Sequence Variants of a Minibinder Against an Echinicola DUF4440 Protein

The starting design is a 73-residue minibinder that lays two helices and an N-terminal loop against a DUF4440 domain-containing protein from Echinicola.

Target sequence: MKKWLILALILSCCTFNSFAQSPNSVKLVNAVQEFTQLMIHPDEAQLKKITHKKLSYGHSSGHQEDQASFIASLMTGKSDFVSINLNEQTYNVVDDIGIVRHILVAETNDNGTPGKVRIGVLMIWRDVGESWKLLARQAYKVPQ

Starting binder sequence: QPPDEHLTDEQVAQIQLPLLRQQERQLEQRLRQARSSGEDADDIEKHLRLVQYMREQTEQFLRRAEQKRQQQQ

Computed backbone of the complex, before any changes:
């Protein structure tokens, strides 16, 4: 109990004093982490909340989905992520737009078939005042 | 004007760790409430295990990063 209070106070002071990285950037990093959790353990209500109604979700194959199709693919297991690691992450906030890039490395189980993926990802997020919403996501093949 | 907030993997982990810890505490509380009320807790438990795994991996990454800096002094 006392250790937690001291740690929480120190972390709180550090986060306030370290905001050369804006509070909005910290919220964006957290939104990406929450979205990553939802790709692994989908929840329809939370997916609707964290994505924009006009979501454009592109696969490295060139296939594109809207919000409803993307959520259905996760909820039915047509797209099923077992684990995800995000590498080489960049975050760039311009007004109410968040530009996020990373290399996604995942174990998958799409339609019950085990697989592995390594892809580049671009995300466009929009700050809607109280939260960030994913507006667009495009996966692309990375050179090997 | 600062064009990019390019965060290192360590900086991302430092931001994520306190929020993973907070999320873990919240899920532990929800799990206790669901069990005491007889609600189905399976989805809460799966989410908690995922968050615990992510927290542990983040802590391990930060420990290794600190050890590496100490060796380079």

The binder's loop runs beside the target strand carrying Thr90, Tyr91 and Asn92. Its first helix follows a target helix from Val26 to Gln37, and its second covers target Gln37, Ile40 and His41. All structures and binding effects here are computed, and none has been checked by experiment. Each trial edits the current lead, initially the starting design, and is judged against it.

What do P3R/E5T do in the binder's loop? They are predicted to be neutral, so the starting design stays. Hydrogen bonds from the Pro3 backbone to target Asn92 and from Glu5 to target Ser25 give way to glancing contacts as the binder shifts, suggesting that neither bond is essential.

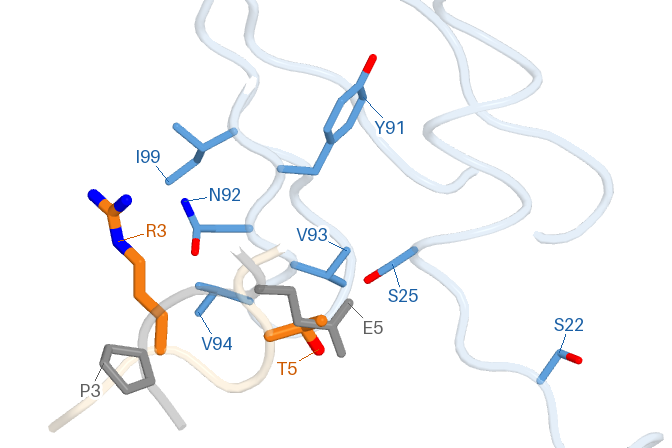
P3R/E5T near target Ser25, Asn92 and Val94, with old side chains gray, new ones orange and target residues blue. Each close-up shows one of several predicted models, with close polar atoms joined by dashes; only those that persist from model to model count as bonds in the text.

How does E5Q/H6Y/P18A compare? It is predicted to bind better and becomes the current lead. Binder residue 5 trades its bond to target Ser25 for packing against Val93, while residue 6 leaves target Thr90 and grazes Tyr91. Position 18, in the first helix, has no lasting contact either way. In the shifted pose, binder Gln16 bonds to target Gln89 and binder Leu19 meets target Gln33, although binder Leu7 loses its packing with target Tyr91. No single edit can be credited.

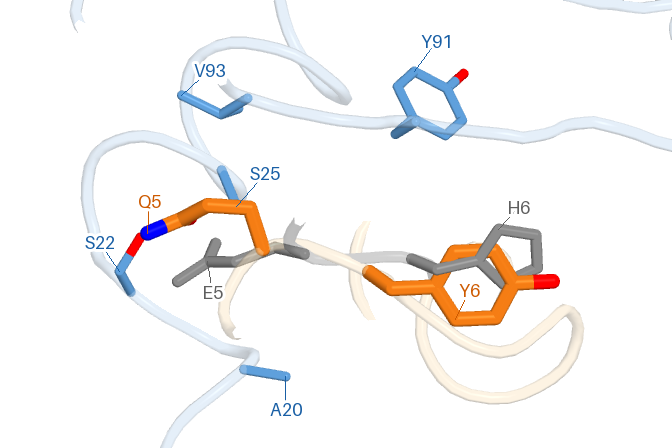
E5Q/H6Y near target Ser25, Tyr91 and Val93, with the old binder superimposed on the new pose.

What follows from V12W/I15Y in the first helix? Predicted affinity decreases sharply. Binder Val12 had rested against target Tyr91, and binder Ile15 against target Val26 and Val29, but the variant has no reliable placement. Two large aromatics may overcrowd a hydrophobic patch suited to smaller side chains.

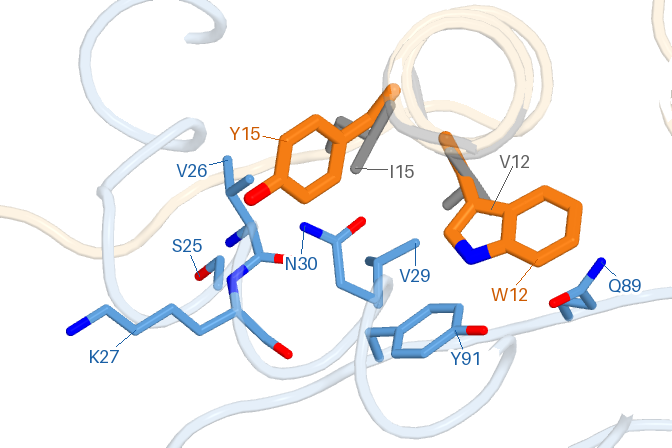
V12W/I15Y overlaid on the earlier pose, beside target Val26, Val29 and Tyr91.

How does the binder respond to Q11N/Q23V/Y53S? The calculation strongly disfavors this set and finds no dependable pose. Valine cannot keep the hydrogen bond from binder Gln23 to target Gln37, whereas binder Gln11 and Tyr53 only skimmed target Gln21 and Asn85, respectively. The lost bond is a plausible cause, though it is not isolated here.

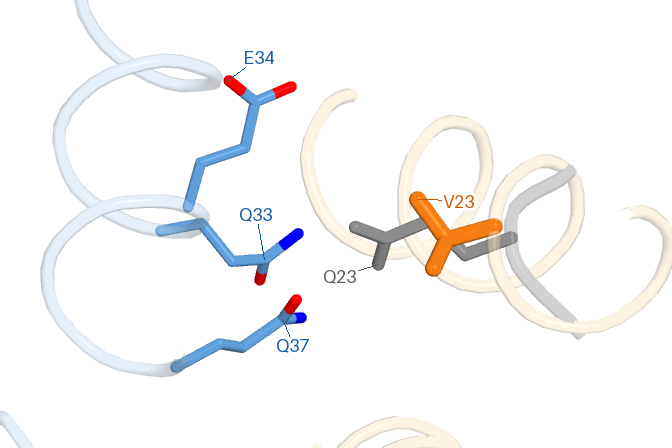
Q23V overlaid on the earlier pose, with target Gln33, Glu34 and Gln37.

What does L20Y do on its own? It is expected to hurt greatly. Leu20, in the binder's first helix, lay against target Gln33, and with tyrosine the model no longer settles on a binding mode. Leucine may suit that spot better than a rigid ring, but the contacts do not establish why.

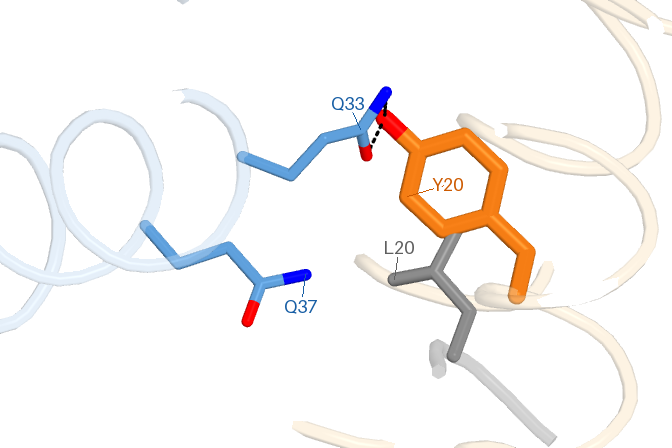
L20Y beside target Gln33 and Gln37.

And Q16M, one turn earlier on that helix? It is predicted to be highly deleterious, leaving the pose uncertain. Binder Gln16 had packing and a backbone hydrogen bond with target Gln33, plus a hydrogen bond to target Gln89. Methionine offers similar length without the amide, so the polar link to Gln89 probably matters.

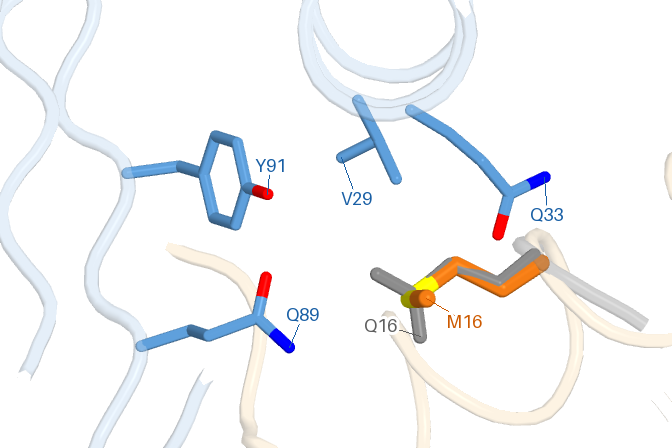
Q16M overlaid on the earlier pose, among target Val29, Gln33, Gln89 and Tyr91.

What happens with D9E/L50I, one edit in each helix? Predicted affinity increases, and both edits are carried forward. Binder Asp9 only brushed target Gln89, while the longer Glu9 lies against target Glu88 and hydrogen-bonds to its backbone. Binder Ile50 covers target Gln37, Ile40 and His41, as leucine did. Elsewhere, binder Gln5 pairs its backbone with target Val93, binder Val12 and Gln16 gain packing with target Gln89 and Val29, respectively, and some packing against target Gln33 is lost. Glutamate's reach may help, but the two edits are not separated.

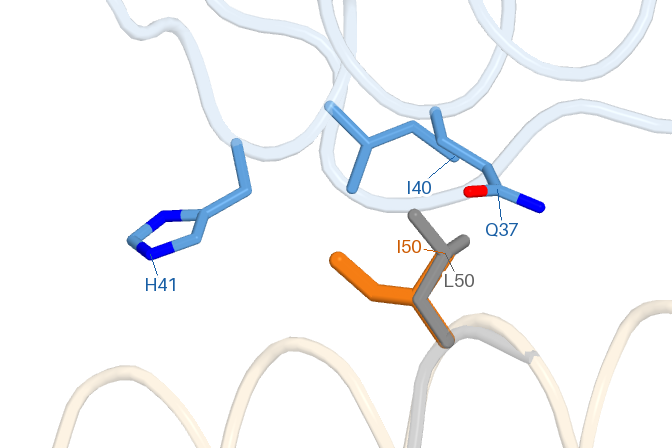
L50I against target Gln37, Ile40 and His41, with the old binder superimposed on the new pose.

Does T8N, at the end of the loop, make a difference? It is favored by the calculation and joins the current lead. Binder Thr8 had no persistent contact, and Asn8 only grazes target Gln89. However, binder Glu9 gains a backbone-to-backbone hydrogen bond with Gln89, and binder Gln5 gains packing against target Val93. The benefit seems indirect, perhaps arising from how the loop enters the helix.

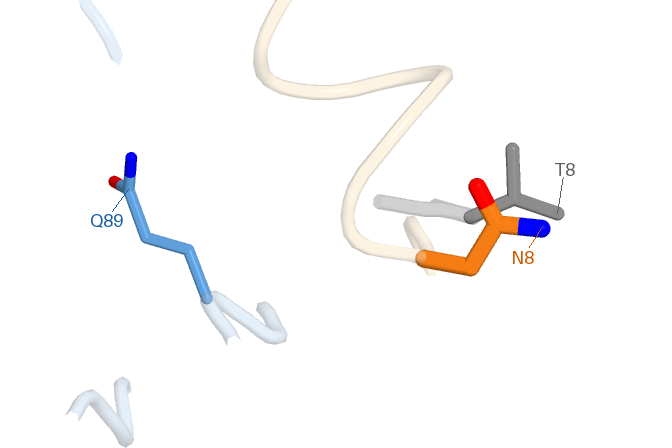
T8N beside target Gln89.

How does D4L/I15M/L19Y fare? It is predicted to bind much worse. Binder position 4 still lacks a steady partner, and Met15 keeps isoleucine's contacts with target Val26 and Val29. Binder Tyr19 retains target Asn30 but leaves Val29 for packing and a hydrogen bond with Glu34. The backbone pairing of binder Glu9 with target Gln89 also disappears. The new polar contact apparently fails to offset these losses.

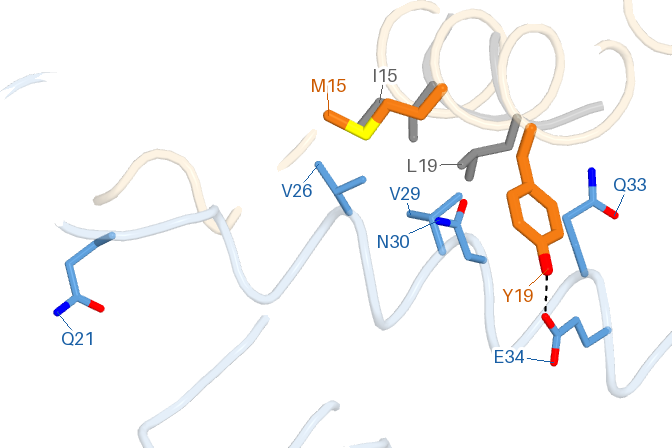
I15M/L19Y with target Val26, Val29, Asn30 and Glu34.

What is the effect of Q5A/D43T/V51Q? Predicted affinity falls steeply. Binder Ala5 bonds to target Val93 through the backbone but lacks glutamine's packing. In the second helix, Thr43 loses aspartate's hydrogen bond to target His41, and position 51 stays marginal to target Gln37. Binder Gln23 also loses its bond to Gln37, while binder Asp4 bonds to the backbone of target Asp95, bringing like charges together. Lost bonds and repulsion could both contribute.

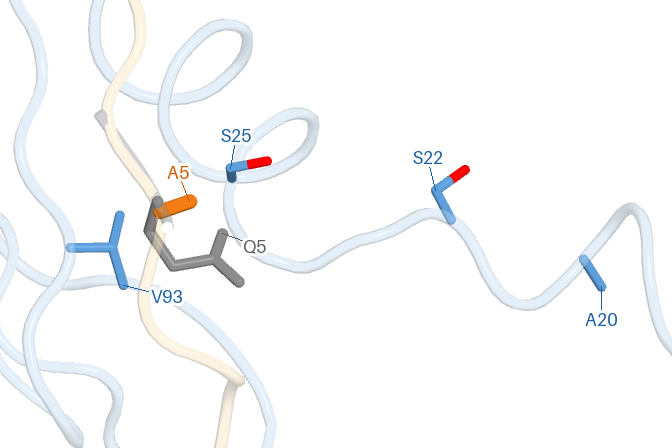
Q5A near target Ser22, Ser25 and Val93.

Where does Y6N/L7M/Q23F stand? It is heavily disfavored by the calculation, with no trustworthy pose. In the current lead, binder Tyr6 lies over target Thr90 and Asn92, and binder Leu7 holds target Tyr91 through packing and backbone pairing. Phenylalanine cannot replace binder Gln23's bond to target Gln37, so both loop and helix may be disturbed.

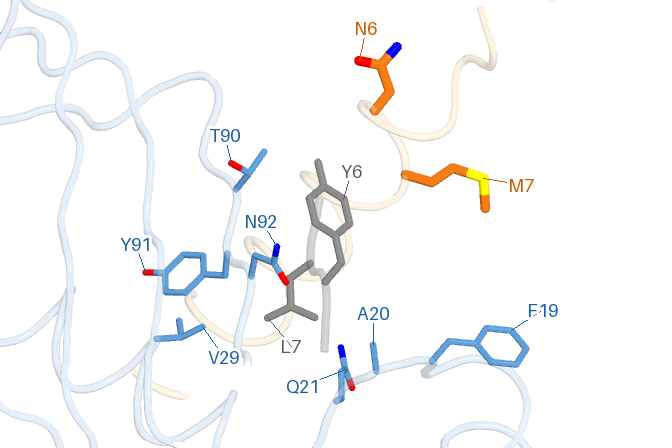
Y6N/L7M overlaid on the earlier pose, along target Thr90, Tyr91 and Asn92.

What about Y6F alone? Predicted affinity is essentially unchanged, and the current lead keeps tyrosine. Binder Phe6 covers the same target residues, Thr90 and Asn92, suggesting that the hydroxyl is dispensable. Nearby, binder Gln5 trades packing with target Val93 for a bond to Ser25, and binder Asp4 approaches target Val94 and the like-charged Asp95.

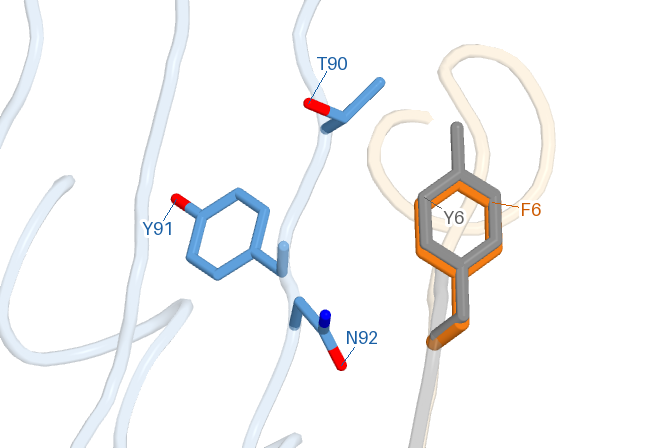
Y6F beside target Thr90, Tyr91 and Asn92.

How do Q5V/L20Y/Q23R act together? They are expected to hurt badly. Binder Val5 shifts its packing from target Val93 to Ser25 while pairing with the Val93 backbone, and binder Tyr20 does find room against target Gln33. Binder Arg23 replaces the bond to target Gln37 with a salt bridge to Glu34, and binder Ile50 also loses Gln37. The salt bridge may be a poor exchange for those contacts, although L20Y was already disfavored alone.

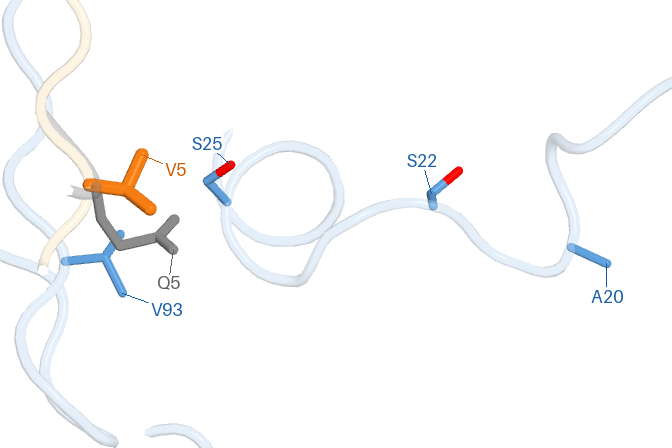
Q5V near target Ser22, Ser25 and Val93.

What does Q23M do by itself? It is predicted to bind far worse, and its placement becomes unclear. Methionine is close to glutamine in size but lacks the amide that bonds to target Gln37. This single edit supports the inference that binder position 23 needs that hydrogen bond, consistent with the valine, phenylalanine and arginine variants.

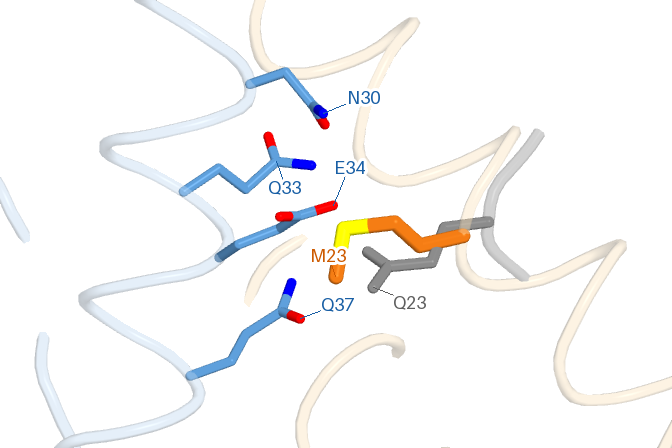
Q23M overlaid on the earlier pose, with target Gln33, Glu34 and Gln37.

What comes of Y6W/V12W/K46H? The set is predicted to be severely deleterious and yields no convincing complex. It alters binder Tyr6 over target Thr90 and Asn92, binder Val12 against target Gln89 and Tyr91, and binder Lys46 against target His41. Both variants containing Trp12 lose their pose, which hints at crowding, though neither isolates that edit.

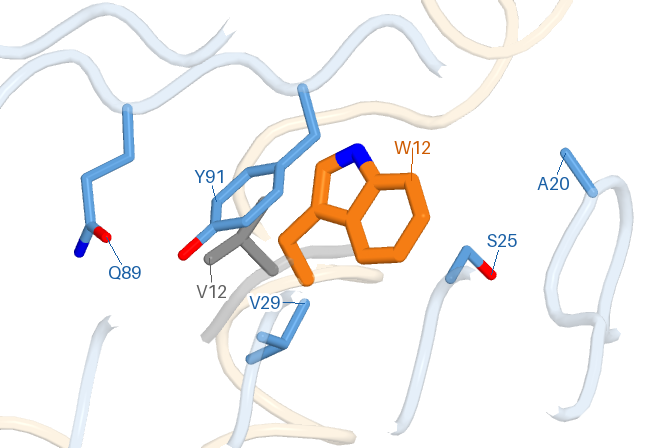
V12W overlaid on the earlier pose, near target Val29, Gln89 and Tyr91.

How is Q5R/Y6F/E9N expected to behave? Predicted affinity decreases greatly. Binder Arg5 merely skims target Val93 and its surroundings, and binder Phe6 keeps target Asn92 but not Thr90. Binder Asn9 still touches target Glu88 and bonds to the Gln89 backbone, but the Glu88 bond and the backbone-to-backbone pairing are gone. Binder Met54 also leaves target Thr36. Since Y6F alone was neutral, the other edits or their combination are likelier causes.

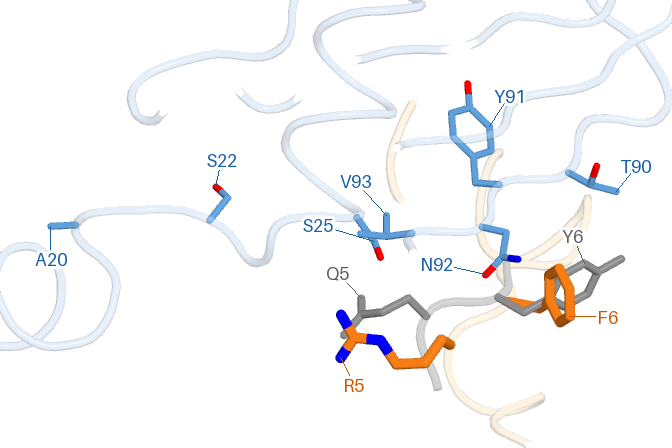
Q5R/Y6F near target Ser25, Thr90, Asn92 and Val93.

What happens with L7H/I50L? The calculation strongly disfavors the pair and cannot place the binder reliably. Binder Leu7 had packed and paired backbones with target Tyr91, while binder Ile50 covered target Gln37, Ile40 and His41. Earlier leads accommodated Leu50, so suspicion falls on the more polar histidine, though it is not tested alone.

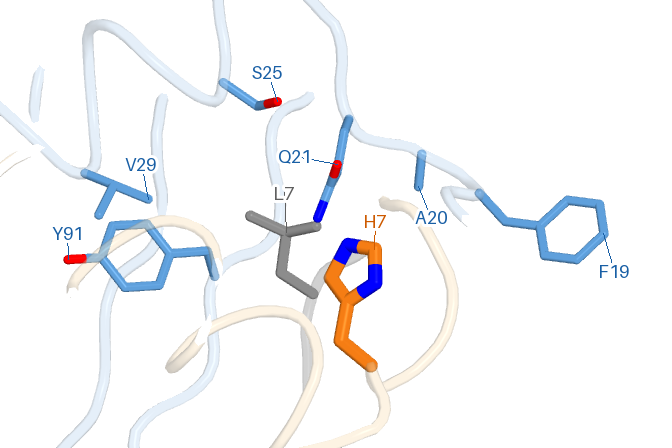
L7H overlaid on the earlier pose, near target Ser25, Val29 and Tyr91.

The best design in the series carries E5Q/H6Y/T8N/D9E/P18A/L50I. It has a confidently modeled interface and is predicted to bind far better than the start.

Final binder sequence: QPPDQYLNEEQVAQIQLALLRQQERQLEQRLRQARSSGEDADDIEKHLRIVQYMREQTEQFLRRAEQKRQQQQ

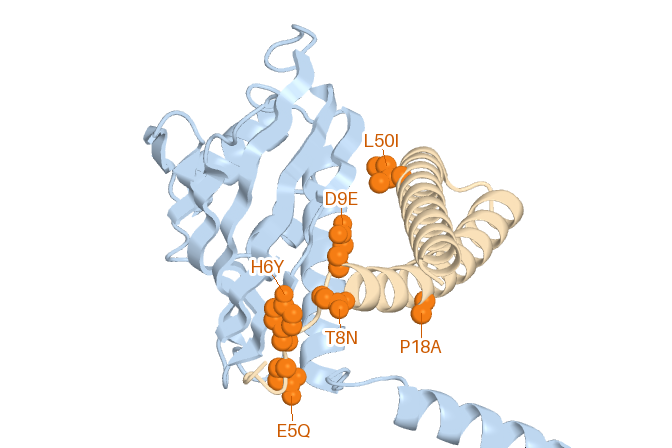
The whole final complex, with the target pale blue, the binder pale orange and side chains that differ from the start as orange spheres.

The predictions favor a binder that engages both the target's Glu88 to Val93 stretch and the adjacent helix. Along that stretch, they favor binder Gln5 for packing, tyrosine or phenylalanine at 6, and Leu7 and Glu9 for packing and backbone hydrogen bonds, with Asn8 between them. In the binder's first helix, they favor aliphatic side chains at 12, 15, 19 and 20, with glutamine amides at 16 and 23 to meet target Gln89 and Gln37. In the second, Ile50 and Met54 supply hydrophobic packing, Asp43 and Lys46 engage target His41, and His47 and Tyr53 bond to target Gln37 and Asn85, although none of these positions is tested singly.

The clearest predicted liabilities are replacing the amide at binder position 16 or 23 and putting tyrosine at 20. Combined edits also argue, less directly, against large aromatics at 12, 15 and 19, and against replacing Leu7 or shortening Glu9.